Redesigning a two-helix binder for a DUF3231 family protein, one step at a time

The target is a DUF3231 family protein from Bacillus, and the binder is a small protein of 86 residues.

Target sequence: MLHYGEVFDIWSYLLAAQGAIASHQVFMNHTGDEDLKKFLESLIENDINSEIEELKTLLKVNGVALPPAPPERPVASIEDIPPGARINDAEIAAAVATGLAAGLVTCSQVMG
Starting binder sequence: DNDDDDDDTDDREGRRRIAKERIIRFLRELKQLLRRNIKDIVKDAKEDDDDGDDEAEEEAEERIRELFELLQMIMQFIMIYFRLQQ

Predicted structure:
Amino acid sequence: MLHYGEVFDIWSYLLAAQGAIASHQVFMNHTGDEDLKKFLESLIENDINSEIEELKTLLKVNGVALPPAPPERPVASIEDIPPGARINDAEIAAAVATGLAAGLVTCSQVMG
Amino acid sequence: DNDDDDDDTDDREGRRRIAKERIIRFLRELKQLLRRNIKDIVKDAKEDDDDGDDEAEEEAEERIRELFELLQMIMQFIMIYFRLQQ
Repeated sequence: MLHYGEVFDIWSYLLAAQGAIASHQVFMNHTGDEDLKKFLESLIENDINSEIEELKTLLKVNGVALPPAPPERPVASIEDIPPGARINDAEIAAAVATGLAAGLVTCSQVMG
Repeated sequence: DNDDDDDDTDDREGRRRIAKERIIRFLRELKQLLRRNIKDIVKDAKEDDDDGDDEAEEEAEERIRELFELLQMIMQFIMIYFRLQQ
């Protein structure tokens, strides 16, 4: 059984993880680095999706309504993105690292 | 004649590639750590295990320290990669 603080933290994590799929799809449209792109694909398909399903099950068993999920972002060519609006690989890596770290802080709050 | 190529460009790209490899490696470490923590949360919620009374606080502090060390390493290599891109 989850306590009230754990419910909020897990619910908030799930909301953010669902949004992270969309944001990381945007990053995949921006990067020309195949290693980074493969990492982002794997992160979505093998880690974020799996975590979402596990946390959805956990919230449902505890009688908690699920947060909404935003729609996925379609594939787009970098040529359709104006140069001044593009995100470079270093910015993508920093954003991904920050998102993973935020998730780890949330986990520490639930477990602590 | 001054048509010799500048060898600094090749060395710079080599160092940039190494920095990129380090960034991706550390992102994988963060991903794996997060994956383990999520599985622990799900497991603990299912199994109602109550063994970690006093040590739970010390374990949480160690997890935060480990996270901070990983973040510092990733940010250092991101800064190296960004500088070499110019």

The structures and outcomes below are all computed: they describe how binding is predicted to change, and no laboratory has measured it.

The target offers a long, mostly helical surface. Its middle is greasy, with Ile10, Tyr13, Phe39, Leu55, Leu100, Leu104, Cys107, Val110 and Met111. Small residues such as Ala90, Ala93, Ala97 and Ala101 line one side, and acids dot the rim, among them Asp33, Asp35, Asp47, Glu51, Glu54 and Asp89. The binder lays two helices on this surface. The first supplies most of the contacts, from Lys20 to Ala45, and the second adds a greasy strip from Leu67 to Phe82.

Each design below changes the working design, meaning the best one so far. Its mutations are kept only if the whole design is predicted to bind more strongly.

The first design carried L27M + L34I + Y81R. In the starting binder, Leu27 packed on the target's Phe39, Val96 and Ala97. Leu34 sat among Tyr13, Leu100, Gly103 and Leu104, and Tyr81 lay on Asp89 and Ala90. The new design is expected to be a far weaker binder, so the start remained the working design. The model could not place the new side chains reliably. Arg81 would have faced an acid, so charge there does not explain the loss, and nothing separates the three mutations.

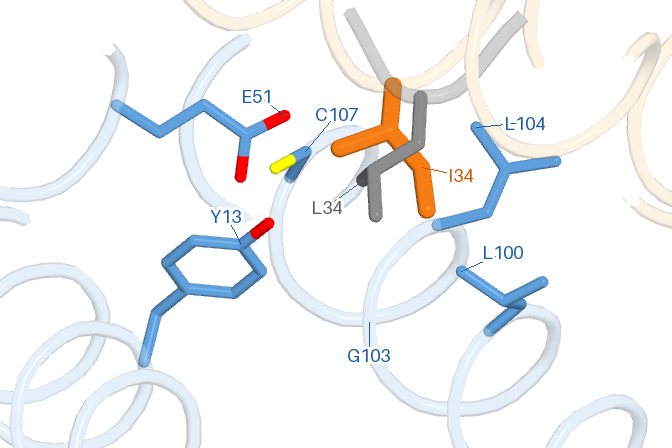
Close-up of L34I, with the old side chain in gray, the new one in orange and the target's Tyr13, Glu51, Leu100, Gly103, Leu104 and Cys107 in blue. Only one of the repeated predictions is pictured each time, with dashes for its possible hydrogen bonds; the text counts only contacts that most of the models share.

Next came L34F + V42A + M75Q. Leu34 held the greasy pocket just described, while Val42 brushed the target's Glu54, Leu55 and Leu58, and Met75 brushed Ala94, Ala97 and Thr98. Predicted affinity fell sharply, and the working design stood. No dependable placement emerged for the mutated residues. Glutamine is polar and may suit the alanines near position 75 poorly, but the larger Phe34 or the smaller Ala42 could equally be at fault.

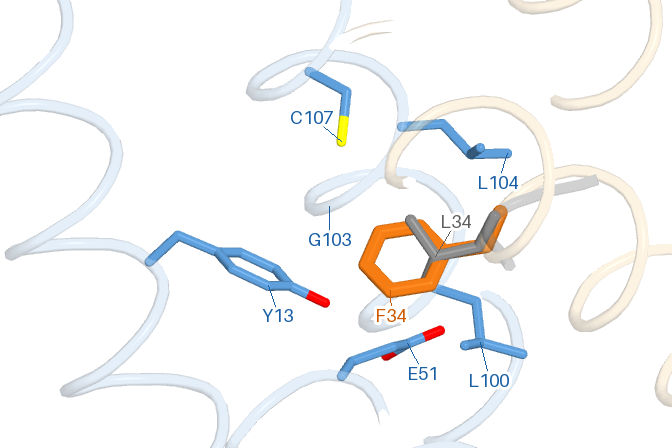
Close-up of L34F beside the target's Tyr13, Glu51, Leu100, Gly103, Leu104 and Cys107.

The following design paired K31F + I38L. Lys31 packed on the target's Phe39 and Leu43 and formed a salt bridge with Asp47. Ile38 packed on Tyr13, Glu51, Leu55 and Cys107. Together the mutations are expected to reduce affinity greatly, and neither was kept. The new contacts could not be modelled with confidence. Phenylalanine cannot replace the lysine's charge opposite Asp47, which probably contributed.

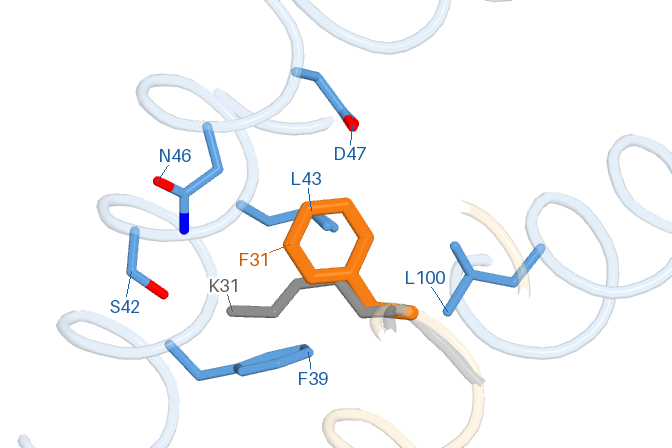
Close-up of K31F, with the target's Phe39, Ser42, Leu43, Asn46, Asp47 and Leu100.

Another design combined R28K + L34R + L67A. Arg28 packed on the target's Phe39, Leu34 filled its greasy pocket, and Leu67 packed on Ala101 and Leu104. Predicted affinity was about level with the start, so the start stayed in place. Lys28 still covered Phe39. Arg34 hydrogen-bonded to Tyr13, packed on Leu100 and formed a salt bridge with Glu51, while Ala67 kept only a slight touch on Leu104. The new charge pair may have offset the lost greasy contact.

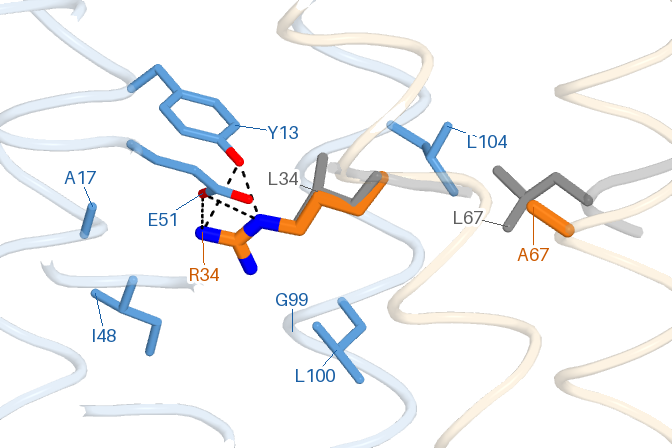
Close-up of L34R and L67A, with the target's Tyr13, Ala17, Ile48, Glu51, Gly99, Leu100 and Leu104.

Then came L27V + R28M + R35Y. Leu27 and Arg28 both packed on the target's Phe39, with Leu27 also reaching Val96 and Ala97. Arg35 formed a salt bridge with Asp47 and a hydrogen bond to the backbone of Asn46. This design is expected to be a much weaker binder, and the start was retained. The modelled interface was too uncertain to read for new contacts. Tyrosine has no charge to offer Asp47, a likely part of the problem, though the mutations were not tested apart.

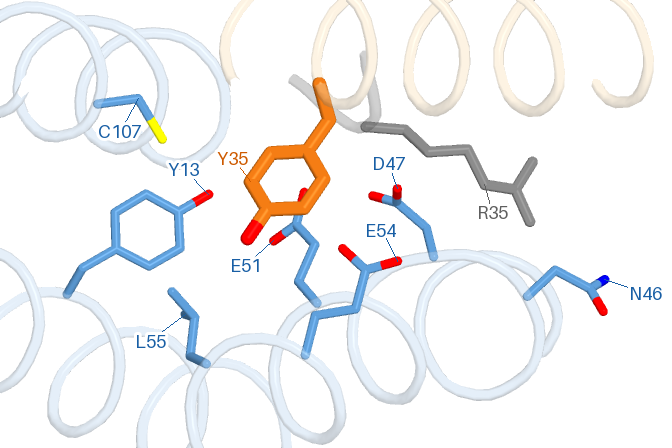
Close-up of R35Y, with the target's Tyr13, Asn46, Asp47, Glu51, Glu54, Leu55 and Cys107.

I23W + R63F + Q85H changed three residues at the edge of the interface. Ile23 grazed the target's Ala93, Arg63 made marginal contact with Ser108 and Met111, and Gln85 just reached Asn88. The prediction was a large loss, and the working design did not change. None of the three replacements settled into a trustworthy position. Such slight starting contacts do not explain so large a drop.

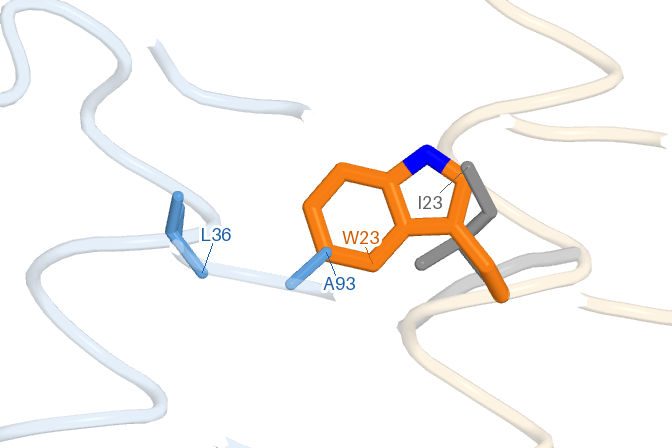
Close-up of I23W near the target's Leu36 and Ala93.

The next design held L27K + D40L. Leu27 packed on the target's Phe39, Val96 and Ala97, and Asp40 lightly touched Met111. Predicted affinity dropped by a wide margin, so both mutations were discarded. No clear picture of the new side chains was available. A charged lysine is a poor match for the greasy surface under position 27, which may account for some of the loss.

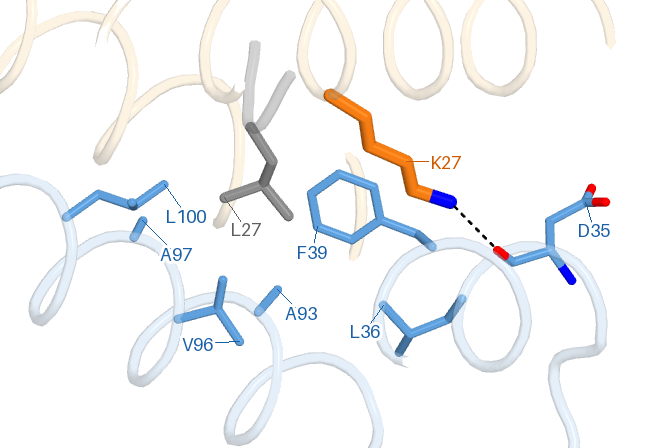
Close-up of L27K, with the target's Asp35, Leu36, Phe39, Ala93, Val96, Ala97 and Leu100.

K20L + R28K + F82V followed. Lys20 formed salt bridges with the target's Asp33 and Asp35, Arg28 packed on Phe39, and Phe82 packed on Ala90. The combination is expected to bind far more weakly, leaving the start as the working design. The model gave no reliable view of the altered contacts. Valine is smaller than phenylalanine and would cover less of Ala90, one possible factor among three mutations.

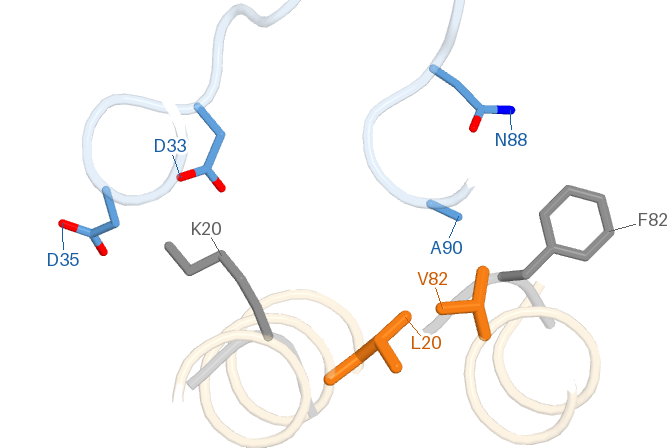
Close-up of K20L and F82V, laid onto the earlier design's pose, with the target's Asp33, Asp35, Asn88 and Ala90.

In I24L + L34F + R63Y, Ile24 started out packed on the target's Asp35. Leu34 lay against Tyr13, Leu100, Gly103 and Leu104, and Arg63 barely met Ser108 and Met111. A large predicted loss followed, and nothing was carried forward. The replacements had no well-defined placement. Phenylalanine's extra bulk may not fit where Leu34 sat, but this design cannot isolate that effect.

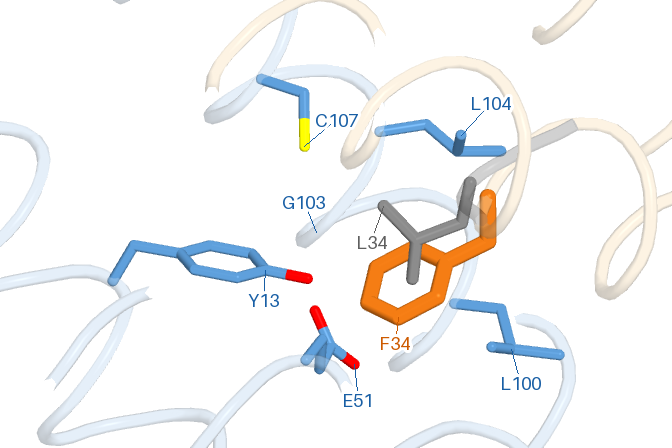
Close-up of L34F in the design that also held I24L and R63Y, with the target's Tyr13, Glu51, Leu100, Gly103, Leu104 and Cys107.

I24V + K31Y + L34F altered three neighbors on the first helix. Ile24 packed on the target's Asp35, Lys31 bridged to Asp47 while covering Phe39 and Leu43, and Leu34 occupied its greasy pocket. This too is expected to be a far weaker binder, and the start held its place. Where the new side chains would sit remained unclear. Tyr31 lacks the positive charge that paired with Asp47, a plausible contributor.

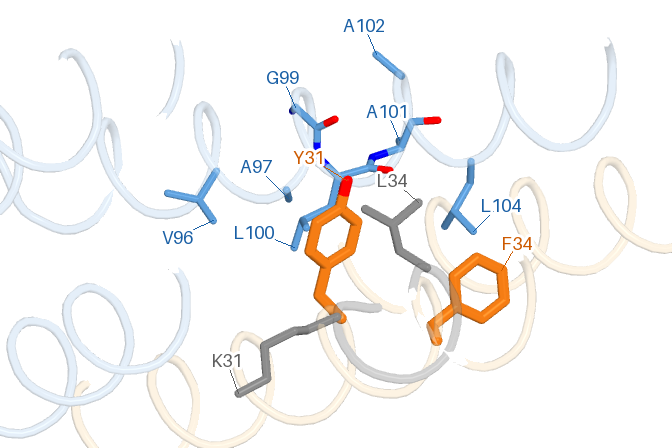
Close-up of L34F and K31Y, laid onto the earlier design's pose, with the target's Val96, Ala97, Gly99, Leu100, Ala101, Ala102 and Leu104.

The next design carried I41M + A45I. Ile41 packed on the target's Cys107, Val110 and Met111, and Ala45 packed on Leu58. Predicted affinity rose, and this became the working design, with both mutations carried forward. Met41 kept its old contacts and added Ile10. Ile45 kept Leu58 and added Leu2 and Val110. Larger greasy side chains probably cover more of this greasy patch, although the two mutations were not separated.

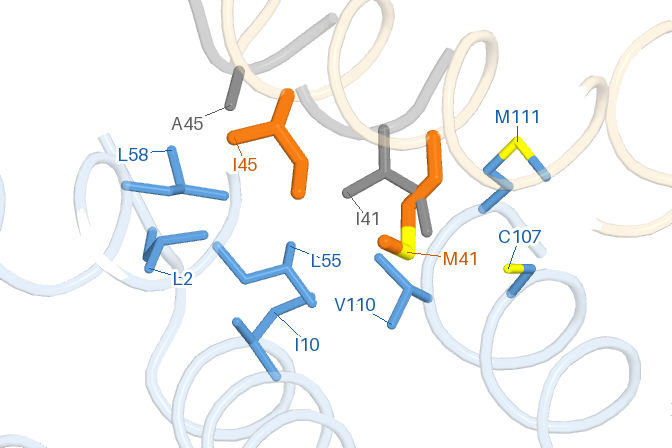
Close-up of I41M and A45I, with the target's Leu2, Ile10, Leu55, Leu58, Cys107, Val110 and Met111.

Onto that design went I38L + D49Y + Q85L. Ile38 now packed on the target's Tyr13, Glu51 and Cys107, Asp49 touched nothing steadily, and Gln85 grazed Asn88. The result is expected to be a weaker binder, so the mutations were dropped. Leu38 kept the same contacts, Tyr49 brushed Met1 and Leu85 brushed Ala90. Elsewhere, Lys20 came off Asp33, Leu67 off Leu104 and Leu71 off Ala97. Those losses fit the decline but do not show which mutation caused it.

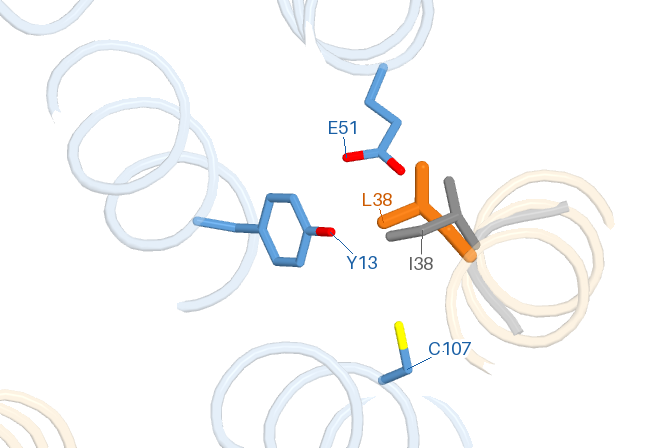
Close-up of I38L, with the target's Tyr13, Glu51 and Cys107.

L30E + D51F + I64L came next. Leu30 packed on the target's Ala97, Leu100 and Leu104, Asp51 had no lasting contact, and Ile64 packed on Ser108. Predicted affinity was essentially unchanged, and the working design stayed. Glu30 still lay on Ala97 and Leu100 and gained a hydrogen bond to the backbone of Ala101. Phe51 found no partner, and Leu64 only skimmed Val105 and Ser108. The new hydrogen bond may have compensated for Leu30's lost contact with Leu104.

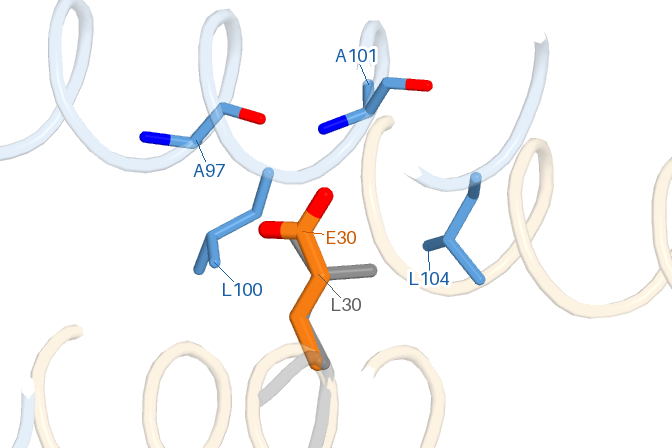
Close-up of L30E, with the target's Ala97, Leu100, Ala101 and Leu104.

The following design had D44P + A56L. Asp44 packed on the target's Met111, and Ala56 touched the same residue faintly. A loss in affinity is predicted, and neither mutation was retained. Pro44 and Leu56 made no steady contact. Nearby, Val42 lost Glu54, and Ile45 lost Leu2 and Leu58. Proline tends to disrupt helices, which could have disturbed these neighbors, though A56L cannot be ruled out.

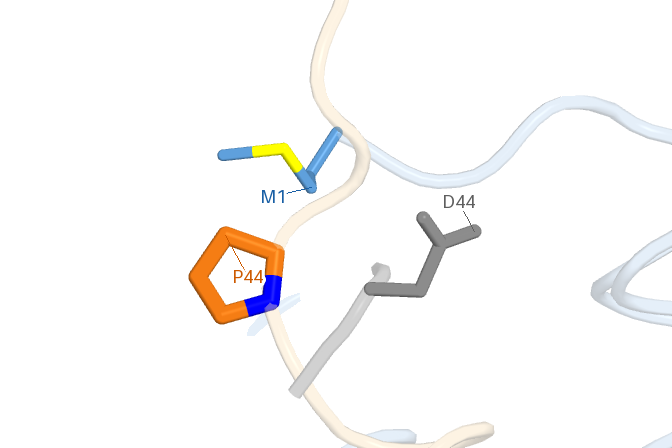
Close-up of D44P, with the old binder laid onto the new pose and the target's Met1 shown.

I38F + A56R + E57R returned to position 38. Ile38 packed on the target's Tyr13, Glu51 and Cys107, Ala56 barely reached Met111, and Glu57 made no steady contact. The trio is expected to enhance affinity, and all three mutations joined the working design. Phe38 kept the old contacts and added Glu54 and Leu55. Arg56 touched nothing lasting, and Arg57 just met Gly112. Asn37 gained hydrogen bonds to Ser108 and to the backbone of Leu104, though Asp44 now sat near Glu6, a like charge. The larger aromatic side chain probably helped by covering more surface, but its share is unproven.

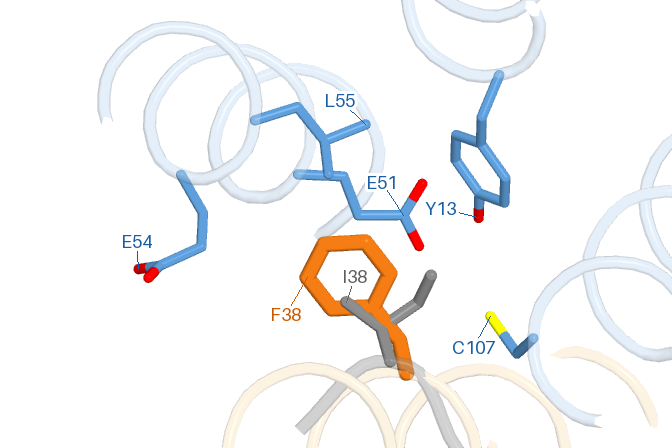
Close-up of I38F, with the target's Tyr13, Glu51, Glu54, Leu55 and Cys107.

L27V + D44E was tried on this updated design. Leu27 packed on the target's Phe39, Ala93 and Ala97, while Asp44 packed on Met111 close to Glu6. The prediction showed virtually no change in binding, so the working design was left alone. Val27 kept Phe39 and met Val96, but lost both alanines. Glu44 stayed on Met111, and Gln85 gained a hydrogen bond to Asn88. Valine is smaller and still greasy, which may be why the cost was small.

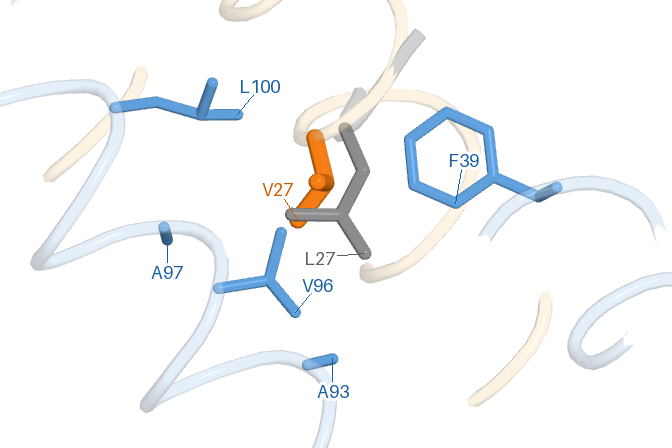
Close-up of L27V, with the target's Phe39, Ala93, Val96, Ala97 and Leu100.

R28K + K31A + I64V followed. Arg28 packed on the target's Phe39, Lys31 on Phe39, Leu43 and Asp47, and Ile64 on Leu104, Val105 and Ser108. Predicted affinity fell, and the working design was unchanged. Lys28 held on to Phe39. Ala31 kept Phe39 and met Leu100, but lost Leu43 and Asp47, and Val64 had only a weak touch on Ser108. Asn37 also lost its hydrogen bond to Ser108. The two shortened side chains probably left less of the target covered.

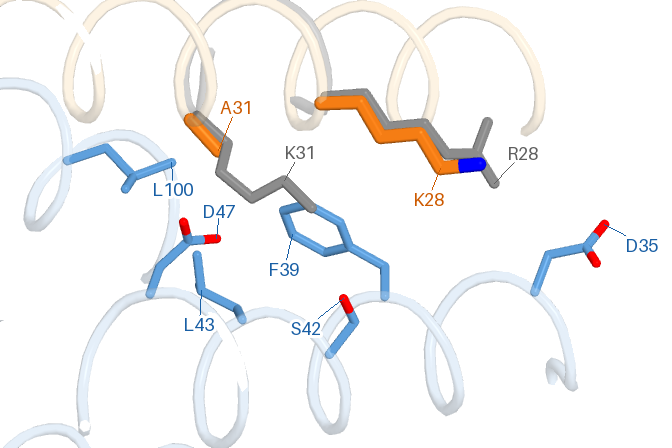
Close-up of K31A and R28K, with the target's Asp35, Phe39, Ser42, Leu43, Asp47 and Leu100.

The next design brought K20L + R28K + Q85M. Lys20 now formed salt bridges with the target's Asp33 and Asp89, Arg28 packed on Phe39, and Gln85 had no steady contact. This design is expected to be a stronger binder, and its mutations were carried forward. Leu20 still packed on Asp33 and Asp89 without the charge pairing, Lys28 stayed on Phe39, and Met85 now packed on Asn88. Met85's added contact may have helped, but the contacts do not explain why losing two salt bridges was tolerated.

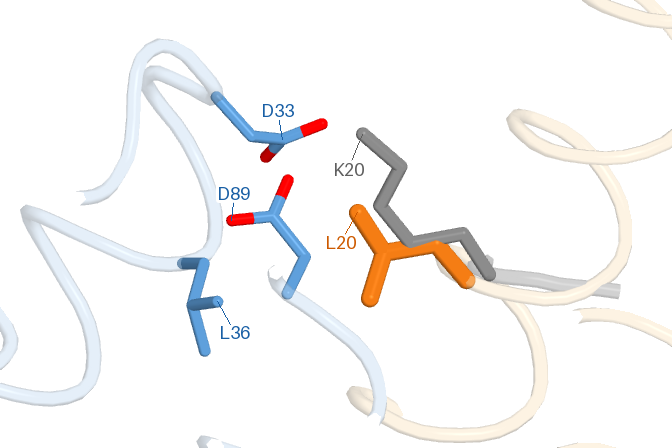
Close-up of K20L, with the target's Asp33, Leu36 and Asp89.

K28Y + F82M was then applied. Lys28 packed on the target's Phe39, and Phe82 on Ala90 and Glu91. A severe predicted loss resulted, and the working design remained. Neither new side chain could be positioned with confidence. Tyr28 could in principle stack on Phe39, so aromatic character alone does not explain the failure, and the two mutations were never separated.

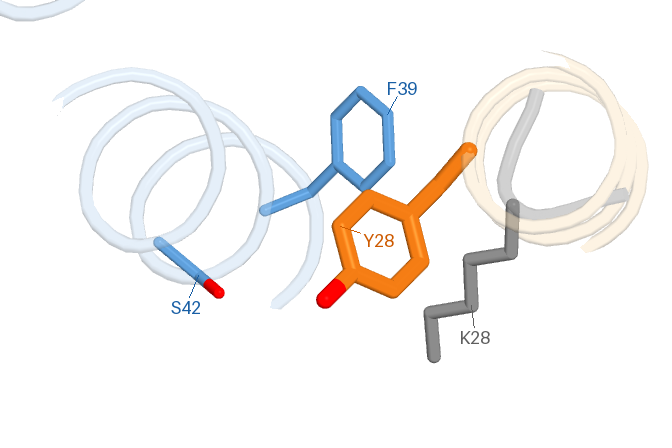
Close-up of K28Y, laid onto the earlier design's pose, with the target's Phe39 and Ser42.

The best design is therefore the one carrying K20L + R28K + I38F + I41M + A45I + A56R + E57R + Q85M. It is predicted to be a far stronger binder than the start.

Final binder sequence: DNDDDDDDTDDREGRRRIALERIIRFLKELKQLLRRNFKDMVKDIKEDDDDGDDERREEAEERIRELFELLQMIMQFIMIYFRLMQ

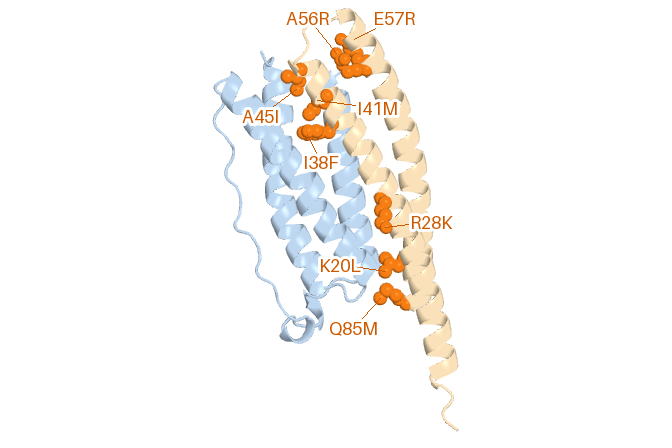
The whole final complex, with the target in pale blue, the binder in pale orange and the side chains that differ from the start shown as orange spheres.

What does this target want from a binder? The predictions favor a greasy first helix with well-placed charges. Positions 38, 41 and 45 carry its center, where Phe38, Met41 and Ile45 cover the target's Tyr13, Leu55, Cys107, Val110, Ile10 and Leu58. Large greasy side chains are favored there, although each arrived alongside other mutations. At position 38, leucine appeared only in weaker designs.

Position 34 favors leucine. Isoleucine and phenylalanine appeared only in designs with large predicted losses, whereas arginine was tolerated in one combination, where it paired with Glu51. Position 27 is best kept greasy: leucine is the safe choice, valine gave mixed results, and lysine came with a large loss.

Lysine is favored at position 31, beside the target's Phe39, Leu43 and Asp47, since every design that replaced it was predicted to be weaker. Arg35 is worth keeping for its salt bridge with Asp47. At position 28, lysine can stand in for arginine, while methionine and tyrosine came with large losses. Position 20 does not strictly need a charge, as leucine served in the best design.

On the second helix, the predictions favor keeping Phe82 against Ala90, and Met85 is a reasonable partner for Asn88. Proline at position 44 is best avoided. Most of these lessons come from mutations made together, so they are leads to test one at a time.